Biochemist: The target is an HNH endonuclease from Alphaproteobacteria, with this sequence: MPGHDPALQKHHLLPCQLLSRSCFAAMFETLDARRIGFNDFRRNGLLLPAREEAAQRLALPLHRGPHRTYNQMVIQRVGEIERGWSRLAARSPGLAAETALMRLALLQRALRRRLLDHRRPLRLNRSDRLGKEVDFSELDAMADSLWRATAP

The starting design is a 68-residue minibinder: MSERDWQFARAFARLYNALIERGEAPKTLKEFFKRNAEKFLPYFKDREELLRKGEALADWLDEHPMQN

Here is the predicted structure of the unmutated complex.
């Protein structure tokens, strides 16, 4: 029902707050936010409940706006990606950009898999240890592989 | 919302999110609902109710931007 508090809404995996942070600006200008797909629902979104009752009935996390703990965890992981990008960007700008894009896509996959695990629903409005609740193993393995490939 | 309405919303969200995870989701919720409408028929008294309520939900979601 339009104008009411609907049962479902579309949510960002990588919050748009990332685009306004100055520490990420050089990387995101280089990558082009459209290549990341911030506004592409299929790449950076999922359907989540908008109300407490809906979250309970749907067995999905409640997401009714930005959550500081979730956003901070994502910012920390993007910070790791940005550090890798900035270390490589001067020497191998193409490799740095493609590496960063791939790590961002893996981060989106890791976040989606955890948020959609309806057997273990997250409560994003609580102060949780979200870094331990999300499996970043694919992202971390990719970073290790890429660093080995780019070493002298 | 009735119990059937909640059951429909749950099935709708679970199916669409599963398709996104598999890389098989259509670009719009309208197309998603069109392709899968018959799967949701048990939650409604007839096809008219299904199309009216299901198309309304899909259209509303397509018309509203991502939040956060």
């Amino acid at each position: 029902m339009p104008g009411h508090d609907p049962a479902l809404q579309k949510h960002h995996l990588l919050p748009c707050q990332l685009l306004s942070r100055s520490c990420f600006a050089a990387m995101f200008e280089t990558l082009d936010a459209r290549r990341i797909g911030f506004n592409d629902f299929r790449r950076n979104g999922l359907l989540l409940p908008a109300r407490e009752e809906a979250a309970q009935r749907l067995a999905l996390p409640l997401h009714r706006g930005p959550h500081r703990t979730y956003n901070q965890m994502v910012i920390q992981r993007v910070g790791e990606i940005e550090r890798g990008w900035s270390r490589l960007a001067a020497r191998s700008p193409g490799l740095a950009a493609e590496t960063a894009l791939m790590r961002l896509a893996l981060l989106q996959r890791a976040l989606r898999r955890r948020l959609l695990d309806h057997r273990r629903p997250l409560r994003l409005n609580r102060s949780d240890r979200l870094g331990k609740e999300v499996d970043f193993s694919e992202l971390d393995a990719m970073a290790d592989s890429l660093w080995r490939a780019t070493a002298p | 919302m009735s119990e059937r309405d909640w059951q429909f919303a749950r099935a709708f969200a679970r199916l669409y999110n599963a398709l996104i995870e598999r890389g098989e989701a259509p670009k719009t919720l309208k197309e998603f609902f069109k392709r899968n409408a018959e799967k949701f028929l048990p939650y409604f008294k007839d096809r008219e109710e299904l199309l009216r309520k299901g198309e309304a939900l899909a259209d509303w979601l397509d018309e509203h931007p991502m939040q956060n």

Structural biologist: Every verdict on binding comes from a predicted interface, so structures and outcomes alike are computed, not measured.

Biochemist: Is the binder mutant with A9V and W60Y better, worse or the same as the starting design?

Structural biologist: Better, by prediction. In helix 1, Ala9 only grazes the target's Leu8 and Leu58, whereas valine rests against both, plausibly filling a hydrophobic gap. In helix 3, Tyr60 meets target Pro6 as tryptophan does. Neither replacement can be credited alone, and both enter the working design.

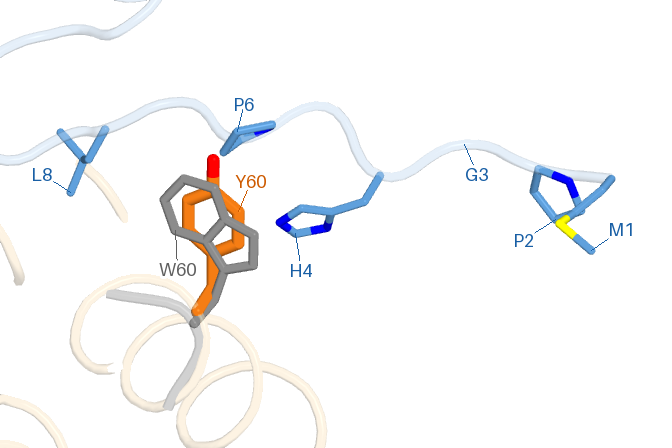
W60Y, with the old side chain gray, the new one orange, and target residues including Gly3 and Pro6 blue. Throughout, dashed lines are the polar contacts of just the one model drawn; the description keeps to bonds found in a majority of the models.

Biochemist: Does adding I20L and H64Q compromise recognition of the target?

Structural biologist: No, predicted recognition improves. Leu20 in helix 1 keeps isoleucine's contacts with target Arg42 and Arg112 and also reaches Leu46, so its branching may fit better. Loop position 64 hydrogen-bonds to target Lys10 through its own backbone either way. Both replacements join the working design.

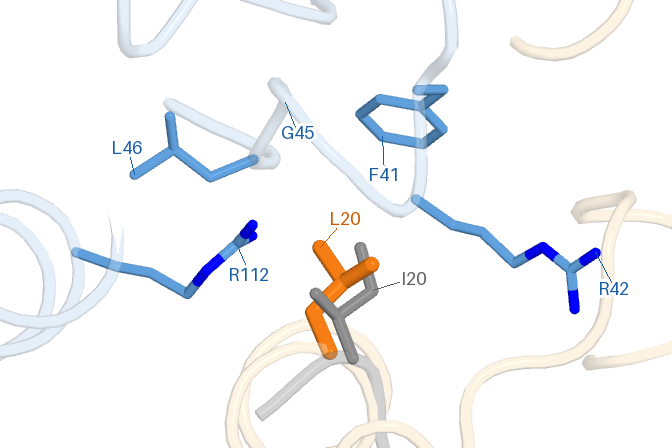
I20L among target Arg42, Leu46 and Arg112.

Biochemist: Is the mutant with R10Q and Q64Y likely to gain or lose affinity?

Structural biologist: It is predicted to lose affinity, so neither is kept. Like arginine, Gln10 in helix 1 bonds to the target's Arg57 backbone and touches Leu58, while Tyr64 retains the backbone bond to target Lys10. Binder Trp6 loses target Leu58, but the contacts otherwise explain little.

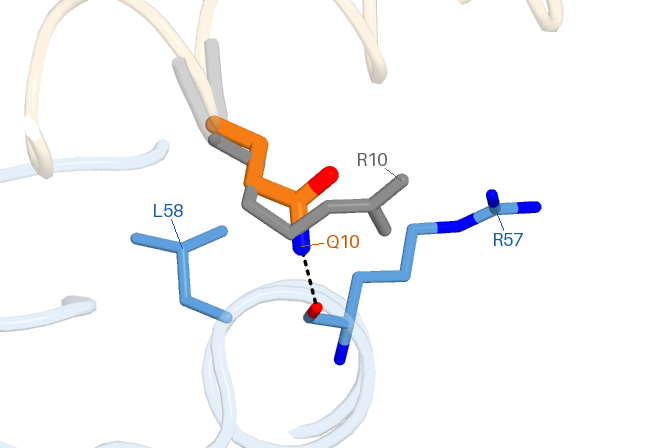
R10Q beside target Arg57 and Leu58.

Biochemist: How would you rate W6I with M66L?

Structural biologist: Most likely very harmful, the predictions say. Trp6 in helix 1 spreads across target Ala7, Arg51, Glu53, Ala54, Arg57 and Leu58, while isoleucine reaches only Arg57. In the terminal loop, Leu66 preserves methionine's contacts, though binder Asn68 loses target Pro15. I suspect the missing indole surface, but this pair doesn't isolate it.

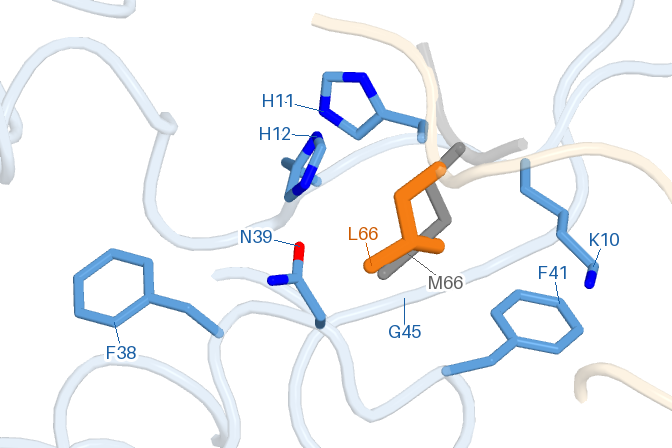
M66L with target Lys10, His12, Asn39 and Phe41.

Biochemist: Should L20W with N68F be avoided?

Structural biologist: Yes, predicted binding drops sharply. In the working design, Leu20 sits among target Arg42, Leu46 and Arg112, and the terminal Asn68 touches target Pro15 and bonds to the Cys16 backbone. The mutant can't be placed reliably on the target, so crowding by the aromatic rings is only a guess.

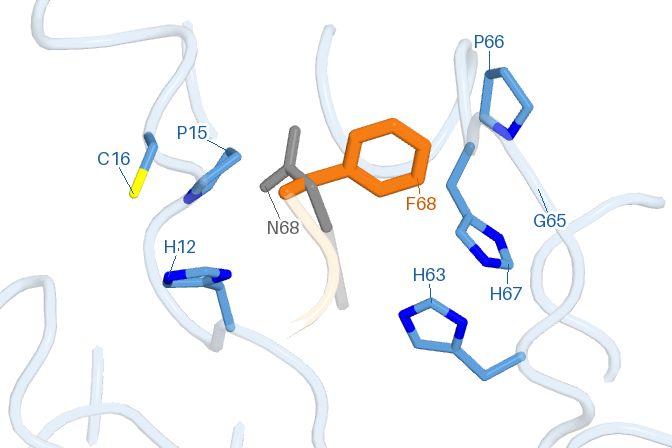
N68F with target His12, Pro15 and Cys16.

Biochemist: What is the binding consequence of E3P with Q64D?

Structural biologist: Reduced binding is expected. Glu3, early in helix 1, forms a salt bridge with target Arg57, whereas proline has no charge and finds no lasting contact. Position 64 switches from bonding through its own backbone to bonding to the backbone of target Lys10. Either change could contribute.

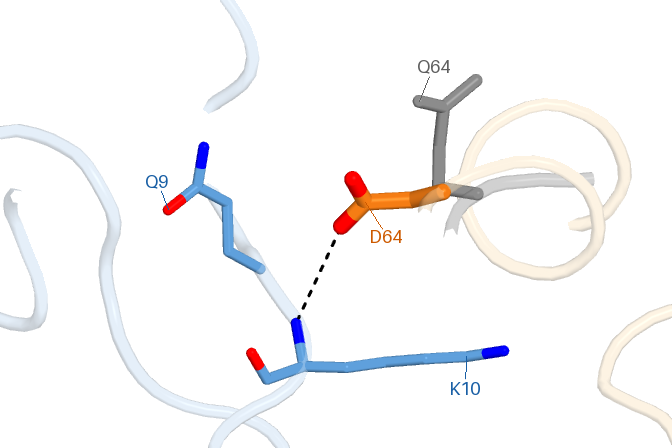
Q64D near target Gln9 and Lys10.

Biochemist: Is L20P with L57Y better, worse or the same as the working design?

Structural biologist: Far worse, as modelled. Pro20 gives up leucine's contacts and may distort helix 1, since proline lacks the amide hydrogen a helix uses. Neighbouring Glu21 also loses target Arg112 and Leu116. In helix 3, where Leu57 has no stable target partner, tyrosine reaches target Pro2 and Pro6 without rescuing the pair.

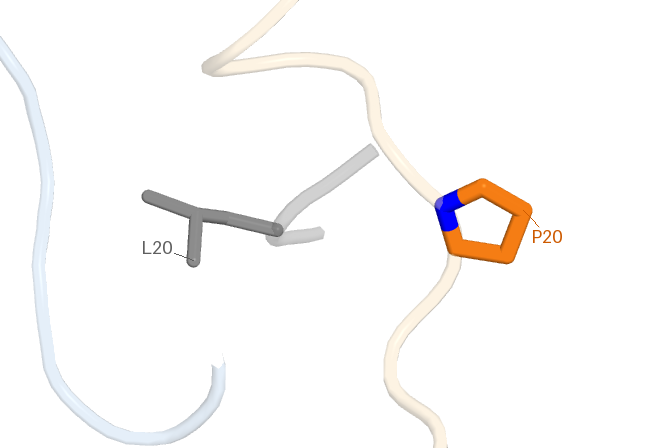
L20P, with the old binder laid onto the new pose and no target residue near enough to draw.

Biochemist: Do W6F and M66K compromise recognition?

Structural biologist: Yes, severely, in the prediction. Of tryptophan's target partners, the smaller Phe6 keeps only Ala54 and Arg57. Met66 lies against target Lys10, His12, Asn39 and Phe41, but lysine retains just His12, perhaps because its charge is unwelcome near Lys10 and Phe41.

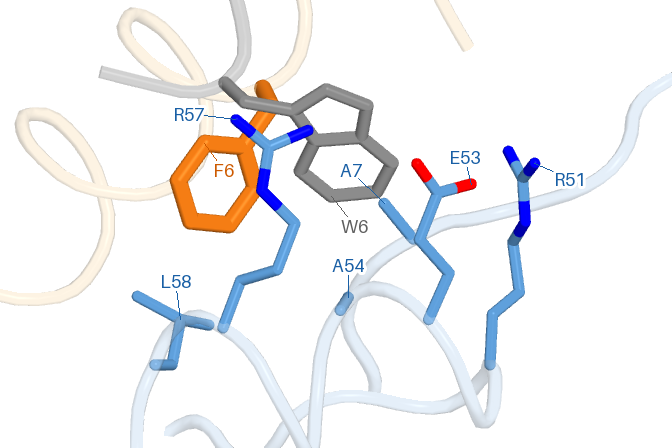
W6F with target Ala7, Ala54, Arg57 and Leu58.

Biochemist: Would V9G with R14Y gain or lose affinity?

Structural biologist: A loss is predicted. Glycine removes the side chain resting on target Leu8 and Leu58, and may loosen helix 1. Further along that helix, Tyr14 keeps arginine's contact with target His118 and adds Leu58 and Leu60. However, binder Trp6 loses some packing and Arg10 loses its bond to target Arg57.

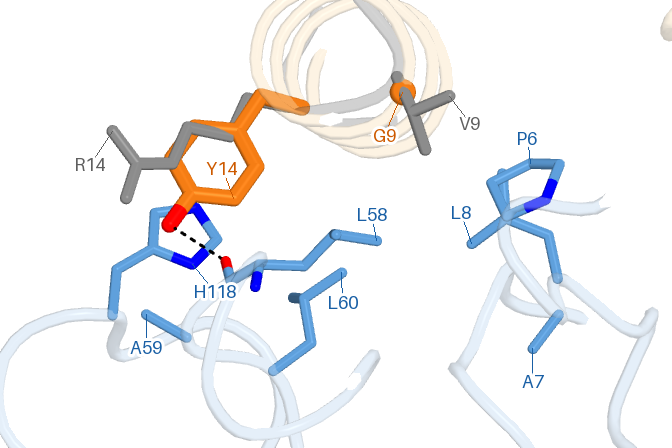
R14Y and V9G with target Leu8, Leu58, Leu60 and His118.

Biochemist: How do Y16V and P26F rate as a modification?

Structural biologist: Probably harmful to computed binding. Val16 in helix 1 still touches target Phe41 and Leu47, though presumably with less surface than tyrosine. In the following loop, Pro26 only brushes target Arg42, while phenylalanine settles against Phe41. Contacts elsewhere are both gained and lost, leaving the cause unclear.

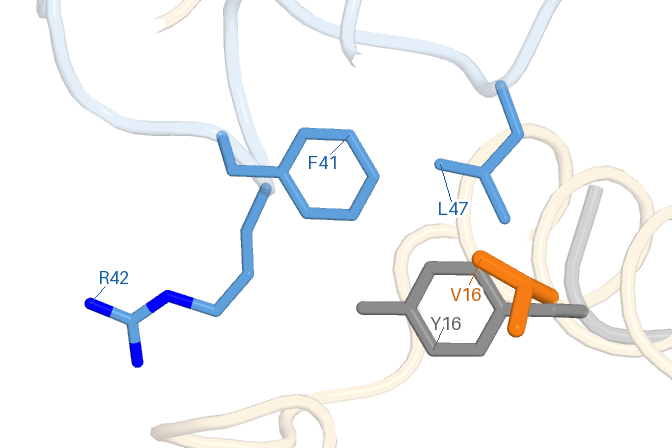
Y16V beside target Phe41, Arg42 and Leu47.

Biochemist: Should I avoid E21P with L61F?

Structural biologist: Yes, modelled binding falls steeply. Glu21 leans on target Arg112 and Leu116; proline holds neither and may disturb helix 1, where Trp6, Ala13 and Asn17 also shed contacts. In helix 3, Phe61 keeps leucine's packing against target Leu8 and Leu47 and its backbone bond to Lys10, though its bulk could shift the fit.

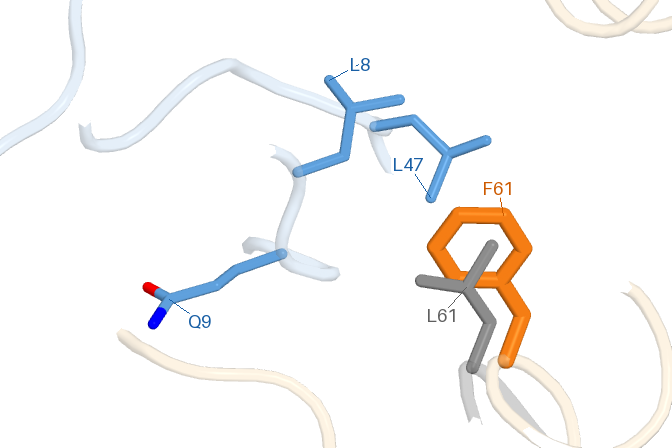
L61F with target Leu8, Gln9 and Leu47.

Biochemist: Can you summarise what F12H with D62E does to binding?

Structural biologist: Predicted binding is greatly reduced. Phe12 in helix 1 lies against target Leu47, whereas histidine only skims Leu8 and Leu47. Position 62 in helix 3 hardly meets target Lys10 with either acid. My inference is that a smaller, more polar ring suits these leucines poorly.

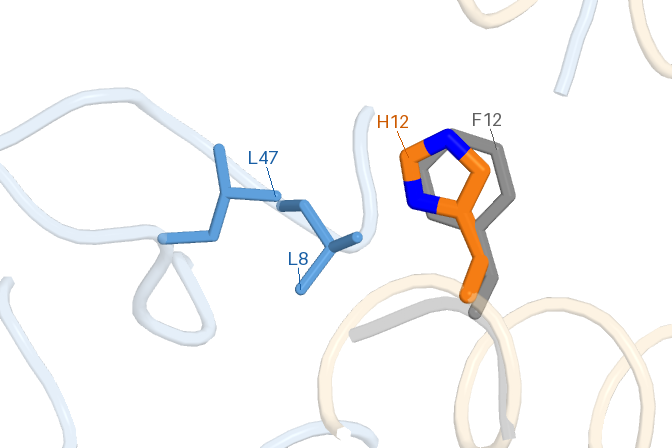
F12H beside target Leu8 and Leu47.

Biochemist: How does L20E with M66Q compare with the working design?

Structural biologist: It is predicted to be far worse. Glu20 gains a salt bridge with target Arg112 but loses Leu46, and Gln66 keeps only target His12. The binder's Ala25 and Lys27 also lose interactions with target Arg42. A new charge pair apparently can't make up for the lost nonpolar packing.

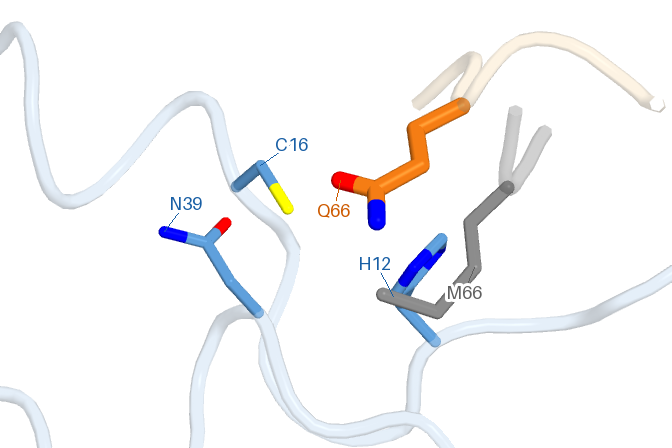
M66Q near target His12, Cys16 and Asn39, with the old binder laid onto the new pose.

Biochemist: Is recognition compromised by R14Y with M66Y?

Structural biologist: Yes, according to the prediction. Tyr14 again adds target Leu58 and Leu60. Tyr66 keeps methionine's partners and adds hydrogen bonds, including to the backbone of target Asn44 and Gly45. Yet binder Trp6 loses target Leu58, and binder Arg10 loses its bond to target Arg57, as in the earlier Tyr14 mutant. The new contacts may come at the expense of existing ones.

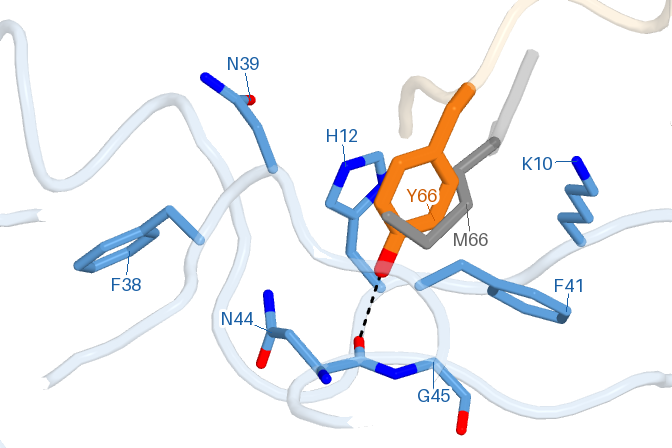
M66Y among target His12, Phe41, Asn44 and Gly45.

Biochemist: Is L57M with Q64H likely to gain or lose affinity?

Structural biologist: Likely neither; predicted affinity holds, and the working design stays unchanged. Met57 makes only glancing contact with target Pro2 and Leu8, and His64 keeps the backbone bond to target Lys10. Tolerance of the original histidine hints that I20L drives the earlier gain, though L57M clouds the comparison.

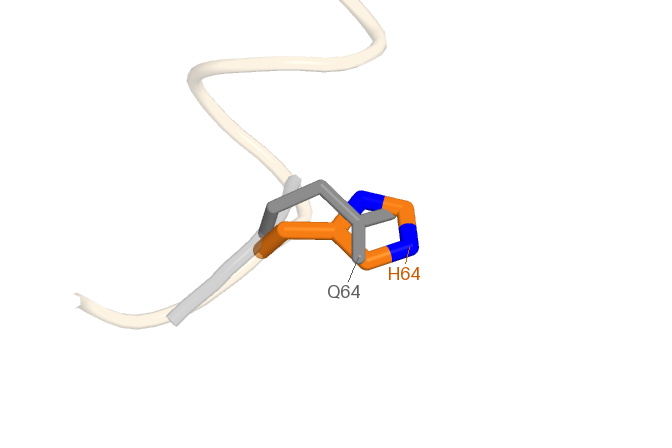
Q64H, with no target residue close enough to draw.

Biochemist: How would you rate R10G with R14V?

Structural biologist: Very harmful to predicted binding. Gly10 loses arginine's bond to the target's Arg57 backbone and scarcely reaches Leu58, while Val14 loses target His118. Long side chains seem useful for spanning these gaps, and both new residues favor a helix less than arginine does.

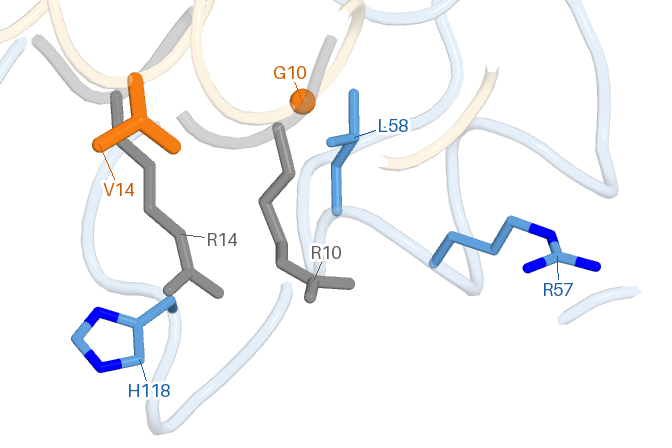
R10G and R14V with target Arg57, Leu58 and His118.

Biochemist: Should A13I with Q64Y be avoided?

Structural biologist: Yes, a large drop in binding is expected. Ala13 in helix 1 touches target Leu8, and isoleucine adds Leu58 and Leu60. But binder Phe12 and Asn17 lose their packing against target Leu47, and Tyr64 now only grazes target Lys10. The extra bulk may wedge the helix away from Leu47.

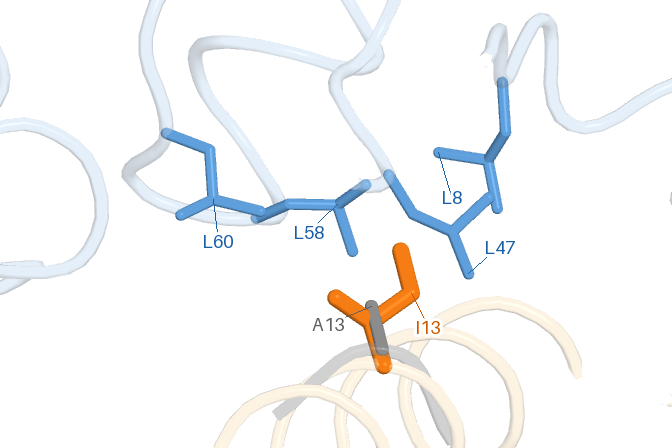
A13I among target Leu8, Leu47, Leu58 and Leu60.

Biochemist: Which design comes out best overall?

Structural biologist: The one carrying A9V, I20L, W60Y and H64Q, which has a confidently modelled interface and is predicted to bind far better than the start: MSERDWQFVRAFARLYNALLERGEAPKTLKEFFKRNAEKFLPYFKDREELLRKGEALADYLDEQPMQN

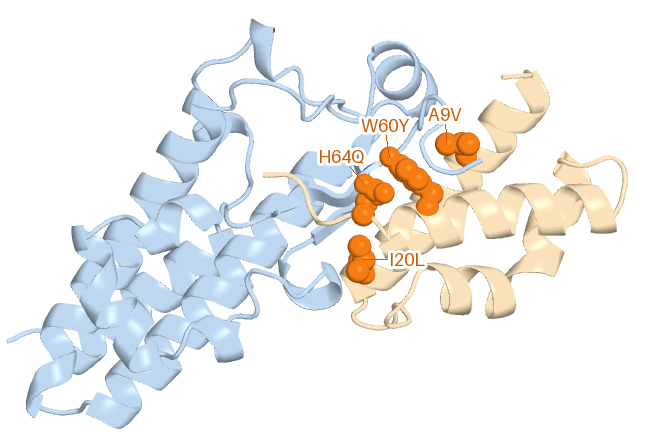
The whole final complex, with the target pale blue, the binder pale orange and side chains that differ from the start as orange spheres.

Biochemist: What does this target want from a binder?

Structural biologist: The predictions favor closely fitted nonpolar contacts along helix 1, though paired replacements make each preference an inference. That means a broad tryptophan at 6, valine at 9 against target Leu8 and Leu58, phenylalanine at 12 and tyrosine at 16 against target Leu47, a small alanine at 13, and leucine at 20 reaching target Leu46. Around these, they favor long polar side chains: Glu3 and Arg10 for target Arg57, Arg14 for target His118, and Glu21 for target Arg112 and Leu116.

At the binder's other end, the favored design has Tyr60 on target Pro6, Leu61 on target Leu8 and Leu47, and a flexible, nonpolar Met66 beside target Phe41. Binder positions 64 and 67 hold the target's Lys10 to His12 strand through backbone hydrogen bonds, with glutamine or histidine apparently acceptable at 64.

The predictions disfavor mutants that put proline or glycine in helix 1, shrink its aromatic residues, add bulk at 13, or place charge at 20 or 66. Extra contacts appear to help only when the existing ones survive.